User: The target is an alpha/beta hydrolase from Fibrobacterota, possibly a single domain of it: MNYLIVPGLNNSGPKHWQSFWEKSLPNATRVIQRCWDHPEKADWVETLDKCIQQLNADTILVAHSLGVCTTVNYLLKAKSQGGVPPYIKGAFLVSPSDVDNVELIGNFAPMPLEKLPIPACVVASENDPFVSMERSEFFASAWGVKLFNAGALGHINSDSDLGEWEQGRKFLAEFESTEVLK

The starting design is a 94-residue minibinder: LKGKSKKELRNIFAKVLYNLFMARIKILWSVKKKNKEGVSPEELKKLAEKNFKKAKEKQLKKLKGSEELSKKFTKIYKDRMEEFKESVKRILSE

In silico complex, binder last:
């Protein structure tokens, strides 16, 4: 299994769990956006699409924050245009940024609310200021996917000080075994 | 912050960090816009750093009553200011 890391706004710095997973997960790579500080939805989805087209093995997308919105938009666009590539086996969606309620990322609004065409899951934090647990549950329901409650981890980012985030690795392993590899 | 539970303190701290992050993005957007309008890079650099420090002081004030959280926030802010300076430098060289 390969992994494609999909960071959010301002990329994921060296203390972010995604940076630890990029090194420790087998065959992991990272989407590199042209502009991390001033994101545009069309550009971010296009960059993700280009990264996906260059993949040569079964892959799980590992997205965080605004990267979740980017991934959901990609998946639903691909569904409408001949389908998601069959080697994209799943999406692990951490802390979906609530683009409908956070003004500075409102250019990504509205969040798509259609059932996702591949296996996916949401990981949510109880005290995430970017997205309430209630909003994460709403997204997971609309997307037809399971939600993992991570506890009170803030935005599940560098400031959460998670390192390898062993709990998150357990969620990923459960998602793979129950939804992807079933 | 006296009389707050550990849970309430975690929520307050998460919100403080969020507000600092959003202030950074707003300031960087303003720098990019003003650079296109021809404001000097030296003026923009000074103004951006002043405004980010001002945003930090506003958030630090919300942690009054917890020396532990104030120290933790100040340590995080030092790293965020260095990252902010690099982002400003990159914008001004575009």
């Amino acid at each position: 299994m390969n992994y494609l890391i999909v960071p959010g706004l301002n990329n994921s710095g060296p203390k972010h769990w995604q940076s630890f997973w990029e090194k420790s997960l087998p065959n992991a790579t990272r989407v590199i956006q042209r502009c991390w500080d001033h994101p545009e939805k069309a550009d971010w989805v296009e960059t993700l699409d280009k990264c996906i087209q260059q993949l040569n093995a079964d892959t799980i997308l590992v997205a965080h924050s605004l990267g979740v919105c980017t991934t959901v938009n990609y998946l639903l666009k691909a569904k409408s245009q001949g389908g998601v590539p069959p080697y994209i086996k799943g999406a692990f969606l951490v802390s979906p940024s609530d683009v409908d309620n956070v003004e500075l990322i409102g250019n990504f609004a509205p969040m798509p609310l259609e059932k996702l065409p591949i296996p996916a899951c949401v990981v949510a934090s109880e005290n995430d200021p970017f997205v309430s647990m209630e909003r994460s549950e709403f997204f997971a329901s609309a997307w037809g996917v399971k939600l993992f409650n991570a506890g009170a981890l803030g935005h599940i980012n560098s400031d959460s000080d998670l390192g390898e985030w062993e709990q998150g690795r357990k969620f990923l392993a459960e998602f793979e075994s129950t939804e992807v590899l079933k | 912050l006296k009389g707050k539970s550990k849970k309430e303190l975690r929520n307050i701290f998460a919100k403080v960090l969020y507000n600092l992050f959003m202030a950074r993005i707003k300031i960087l957007w303003s720098v990019k816009k003003k650079n296109k309008e021809g404001v000097s890079p030296e003026e923009l650099k000074k103004l951006a750093e002043k405004n980010f420090k001002k945003a930090k002081e506003k958030q630090l004030k919300k942690l009054k009553g917890s020396e532990e959280l104030s120290k933790k926030f100040t340590k995080i802010y030092k790293d965020r200011m260095e990252e902010f300076k690099e982002s400003v430098k990159r914008i001004l060289s575009e």

How does it sit on the target?

Model: All structures and binding outcomes here are computed predictions, not measurements. On binder helix 1, Y18, F21, M22 and I25 cover a largely nonpolar patch formed by target loop residues L9, L104, P129 and F130, while W29 meets target H38. On helix 3, D79, R80 and R90 form salt bridges with target K15, D159 and D37, respectively. This design is our first reference, and any mutant that beats the reference replaces it.

User: What does M22G do?

Model: M22 rests against target L104 and F130. Predicted affinity falls sharply, and the mutant cannot be placed reliably on the target. Glycine probably costs both nonpolar contact and helix stability.

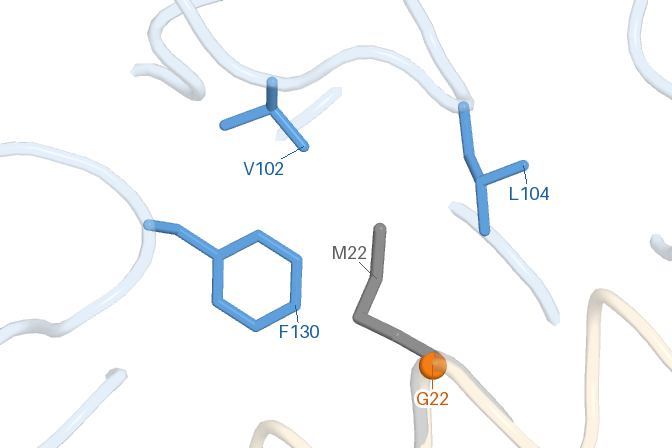
M22G laid onto the reference pose, with the old side chain gray, the new residue orange and target V102, L104 and F130 blue. Dashes in these pictures mark polar contacts in a single prediction; the text follows the consensus of the predictions, so the two can differ.

User: And L28M?

Model: L28 lies against target D37. The edit is predicted to be neutral, so leucine stays. Methionine touches the same residue, suggesting that either similarly sized side chain serves.

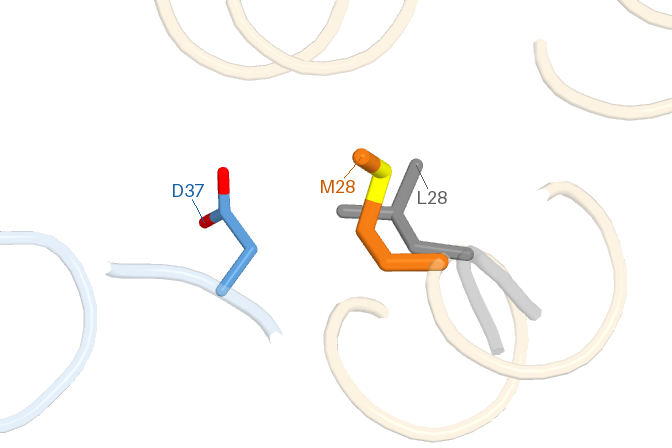
L28M beside target D37.

User: What about R80Y?

Model: R80 pairs with the charge of target D159. Predicted affinity is about unchanged, and the reference stands. Tyrosine leans on D159 and hydrogen-bonds to it, which may substitute for the salt bridge. Elsewhere, binder R24 loses its bridge to target D37.

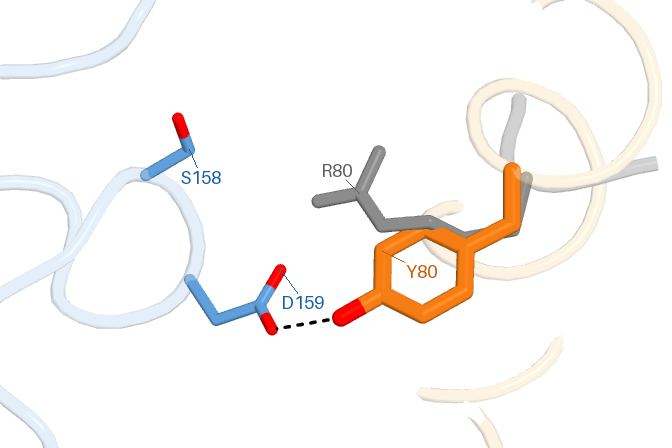
R80Y with target S158 and D159.

User: How does R10K fare?

Model: R10 only grazes target N127 and A152. This mutant is predicted to bind more tightly and becomes the reference. Lysine makes the same faint contacts, and the bridge from binder R24 to target D37 disappears, so the contacts do not explain the gain.

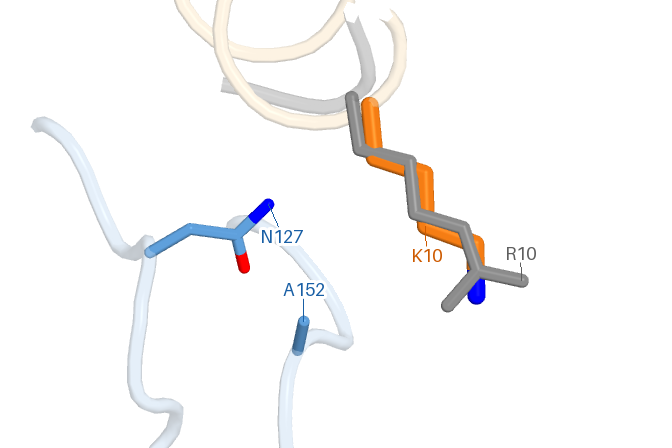
R10K near target N127 and A152.

User: What happens with W29R?

Model: In the reference, W29 lies against target H38 and L104, with hydrogen bonds to H38 and the D37 backbone. The mutant is inferior by the score. Arginine touches L104 and bonds to its backbone, but gives up H38 and D37. The broad indole ring seems better shaped to span these loops.

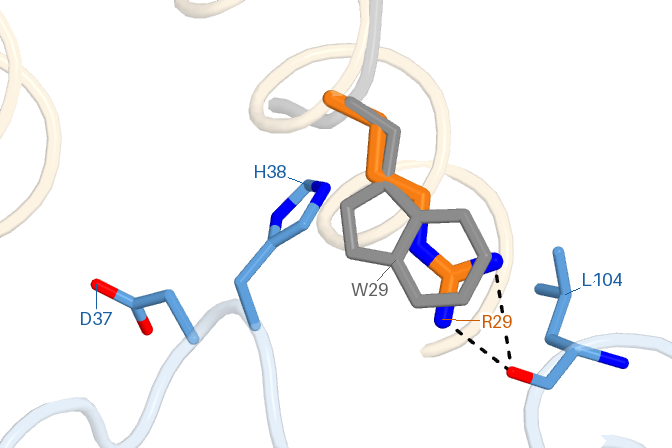
W29R among target D37, H38 and L104.

User: And F21L?

Model: F21 nestles against target L9 and F130. The edit is predicted to be strongly deleterious, and no dependable binding arrangement emerges. Leucine is also hydrophobic, so the site probably needs the reach or flat face of the ring.

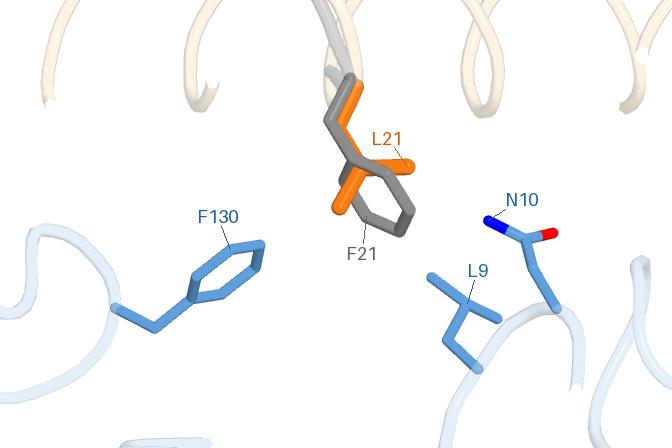
F21L with target L9, N10 and F130.

User: What does M22Q give?

Model: In this reference, M22 contacts target L104. The mutant is predicted to bind far more weakly, and its placement is uncertain. Glutamine is close to methionine in length, which suggests that its polar amide is unwelcome on this nonpolar patch.

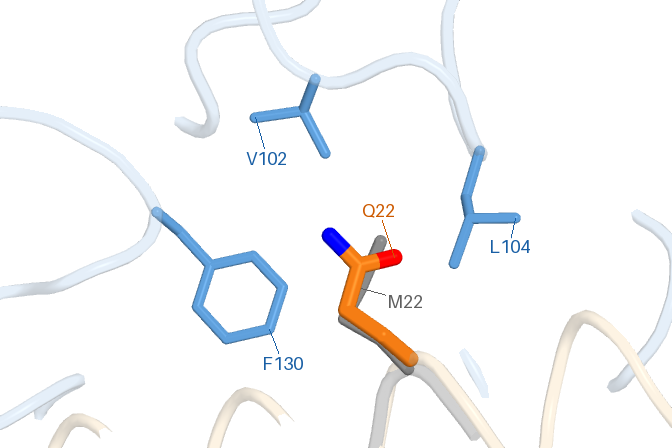
M22Q near target V102, L104 and F130.

User: How about K26S?

Model: K26 also leans on target L104. Predicted affinity falls. Serine still touches L104, so the contacts offer no clear cause, though its smaller nonpolar surface or lower helix propensity could matter.

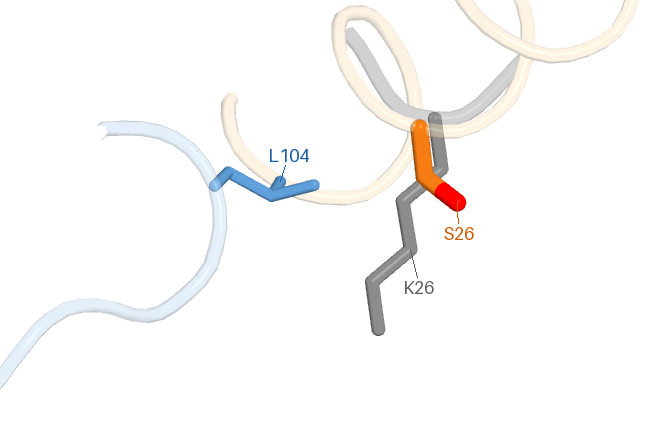
K26S beside target L104.

User: And R90E?

Model: R90 has no consistent target partner in this reference, although it pairs with target D37 in the starting design. Reversing the charge is predicted to be deleterious. Glutamate finds no stable partner either. Repulsion from D37 is a possible cause, since charges interact without touching.

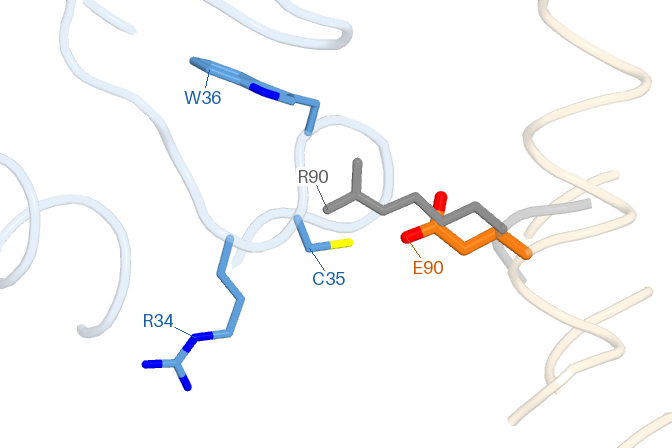
R90E with target R34, C35 and W36.

User: What does Y18G do?

Model: Y18 sits against target P129 and F130. Predicted affinity rises greatly, and Y18G joins R10K in the reference. Glycine hardly reaches those residues, but binder K10 gains a backbone hydrogen bond to target N127, and binder I25 now meets target N10. The bulky tyrosine may have kept the helix from settling into place, so a residue in contact is not necessarily helping.

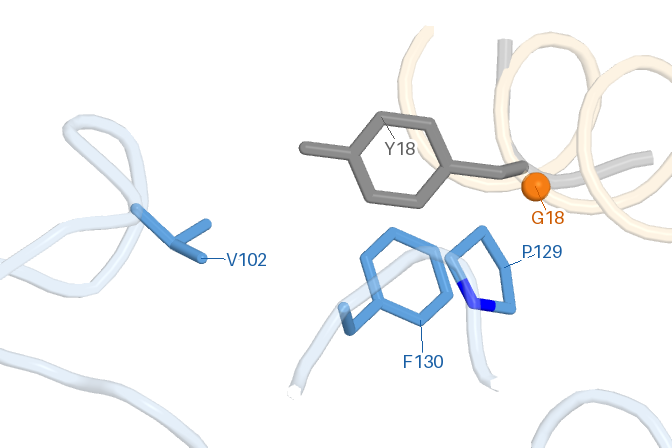
Y18G near target V102, P129 and F130.

User: What about F21I?

Model: F21 now touches target L9, N10 and F130. The mutant is predicted to bind more weakly. Isoleucine keeps only F130, and the contacts just gained by binder K10 and I25 vanish, although binder M22 reaches target V102 and binder R24 bonds to target N10. As with leucine, a smaller aliphatic side chain apparently cannot fill the ring's place.

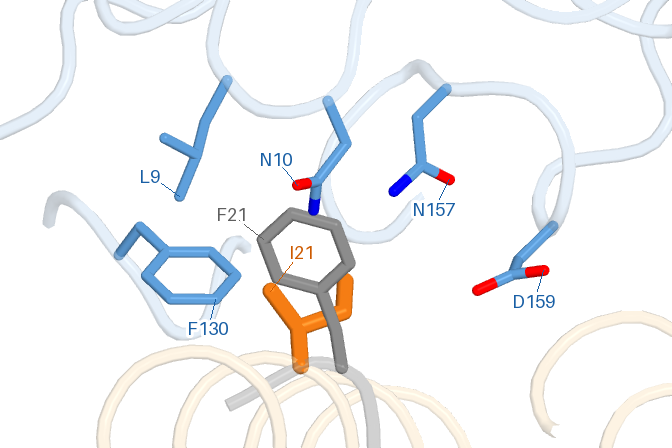
F21I among target L9, N10, F130, N157 and D159.

User: How does W29T fare?

Model: W29 spans target H38 and L104 and hydrogen-bonds to the D37 backbone. By the score, this mutant is far inferior. Threonine retains only H38. Binder K32 and S87 pick up target H38 and D37, respectively, while binder K10 loses target N127 and binder I25 loses target N10. Both replacements at position 29 suggest that it matters to engage D37, H38 and L104 together.

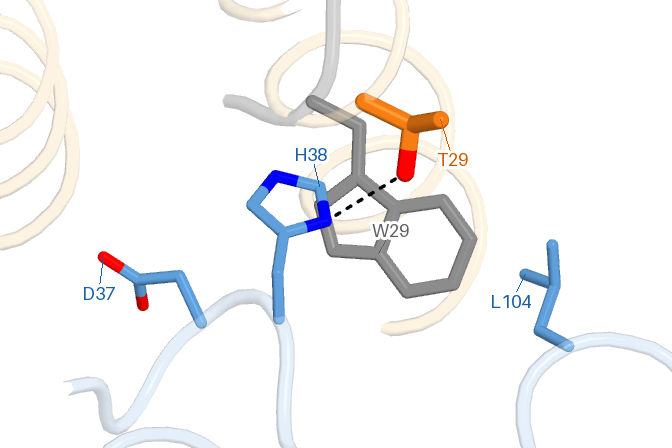
W29T with target D37, H38 and L104.

User: And M22V?

Model: M22 currently lies on target L104 and F130. The edit is predicted to be beneficial and is carried into the reference. Valine has the same partners, so the gain may come from fit. It offers nonpolar surface, as glycine and glutamine largely do not, and has less flexibility to lose on binding than methionine.

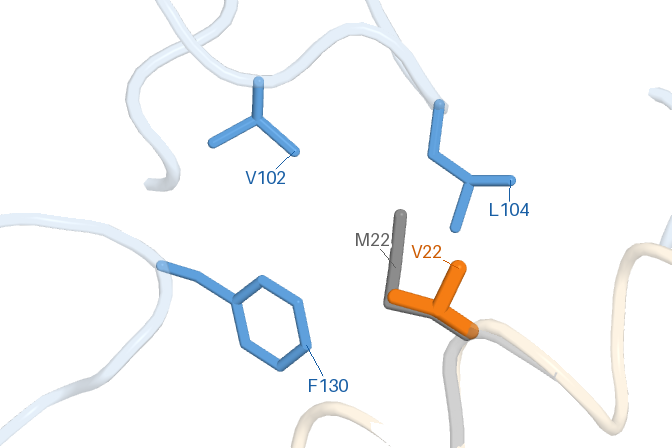
M22V beside target V102, L104 and F130.

User: What happens with V22L?

Model: V22 rests on target L104 and F130. Predicted affinity falls, so valine stays. Leucine touches both as well, while at target D37, binder I91 comes into contact and binder R90 loses its salt bridge. The larger side chain may shift how the binder sits, consistent with valine also outranking methionine.

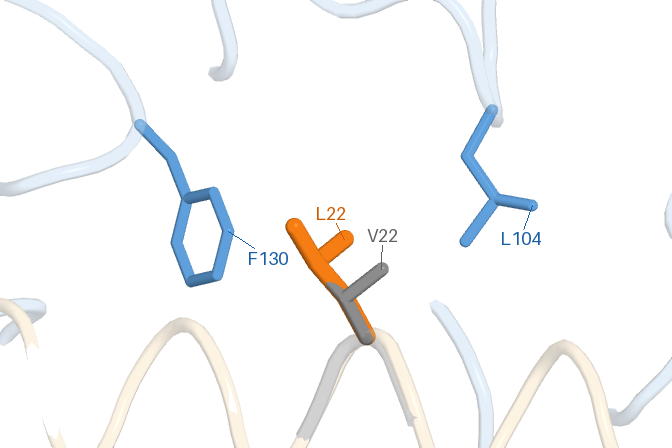
V22L with target L104 and F130.

User: What about K10V?

Model: K10 makes a backbone hydrogen bond with target N127. Predicted affinity holds roughly level, and the reference keeps lysine. Valine preserves the bond, which suggests that it does not depend on the lysine side chain. Binder N11 adds a hydrogen bond to N127 without evident benefit.

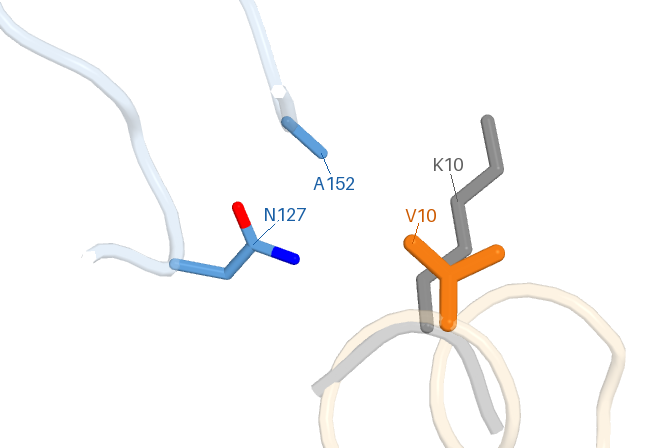
K10V near target N127 and A152.

User: Which design is best overall?

Model: The R10K/Y18G/M22V mutant, which has a confidently modelled interface and is predicted to bind far more tightly than the starting design: LKGKSKKELKNIFAKVLGNLFVARIKILWSVKKKNKEGVSPEELKKLAEKNFKKAKEKQLKKLKGSEELSKKFTKIYKDRMEEFKESVKRILSE

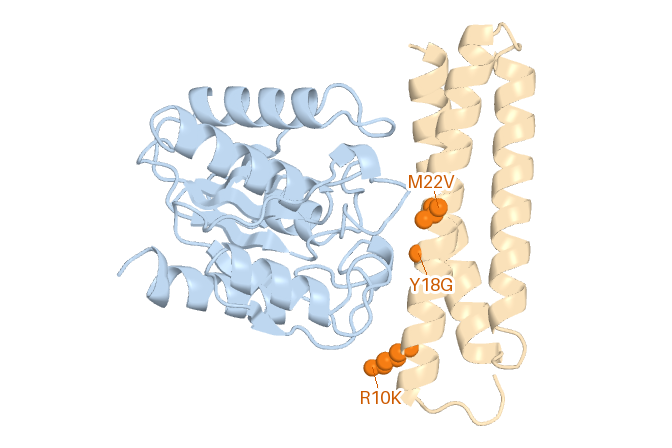
The whole final complex, with the target pale blue, the binder pale orange and the side chains that differ from the start as orange spheres.

User: What does this target want from a binder?

Model: The predictions favor a closely fitted nonpolar face on helix 1. They prefer aromatic F21 against target L9, N10 and F130, compact V22 against target L104 and F130, and W29 spanning target D37, H38 and L104. Beside these, glycine is much preferred to tyrosine at position 18. Valine's advantage at 22 is seen only with that glycine present.

Around this core, binder D79, R80 and R90 complement the charges of target K15, D159 and D37, although a hydrogen-bonding tyrosine does about as well at 80. Position 28 accepts leucine or methionine, and position 10 favors lysine over arginine, with valine comparable to lysine.

The predictions argue against leucine or isoleucine at 21, and against glycine, a polar amide or extra bulk at 22. They also disfavor serine at 26, arginine or threonine at 29, and a negative charge at 90.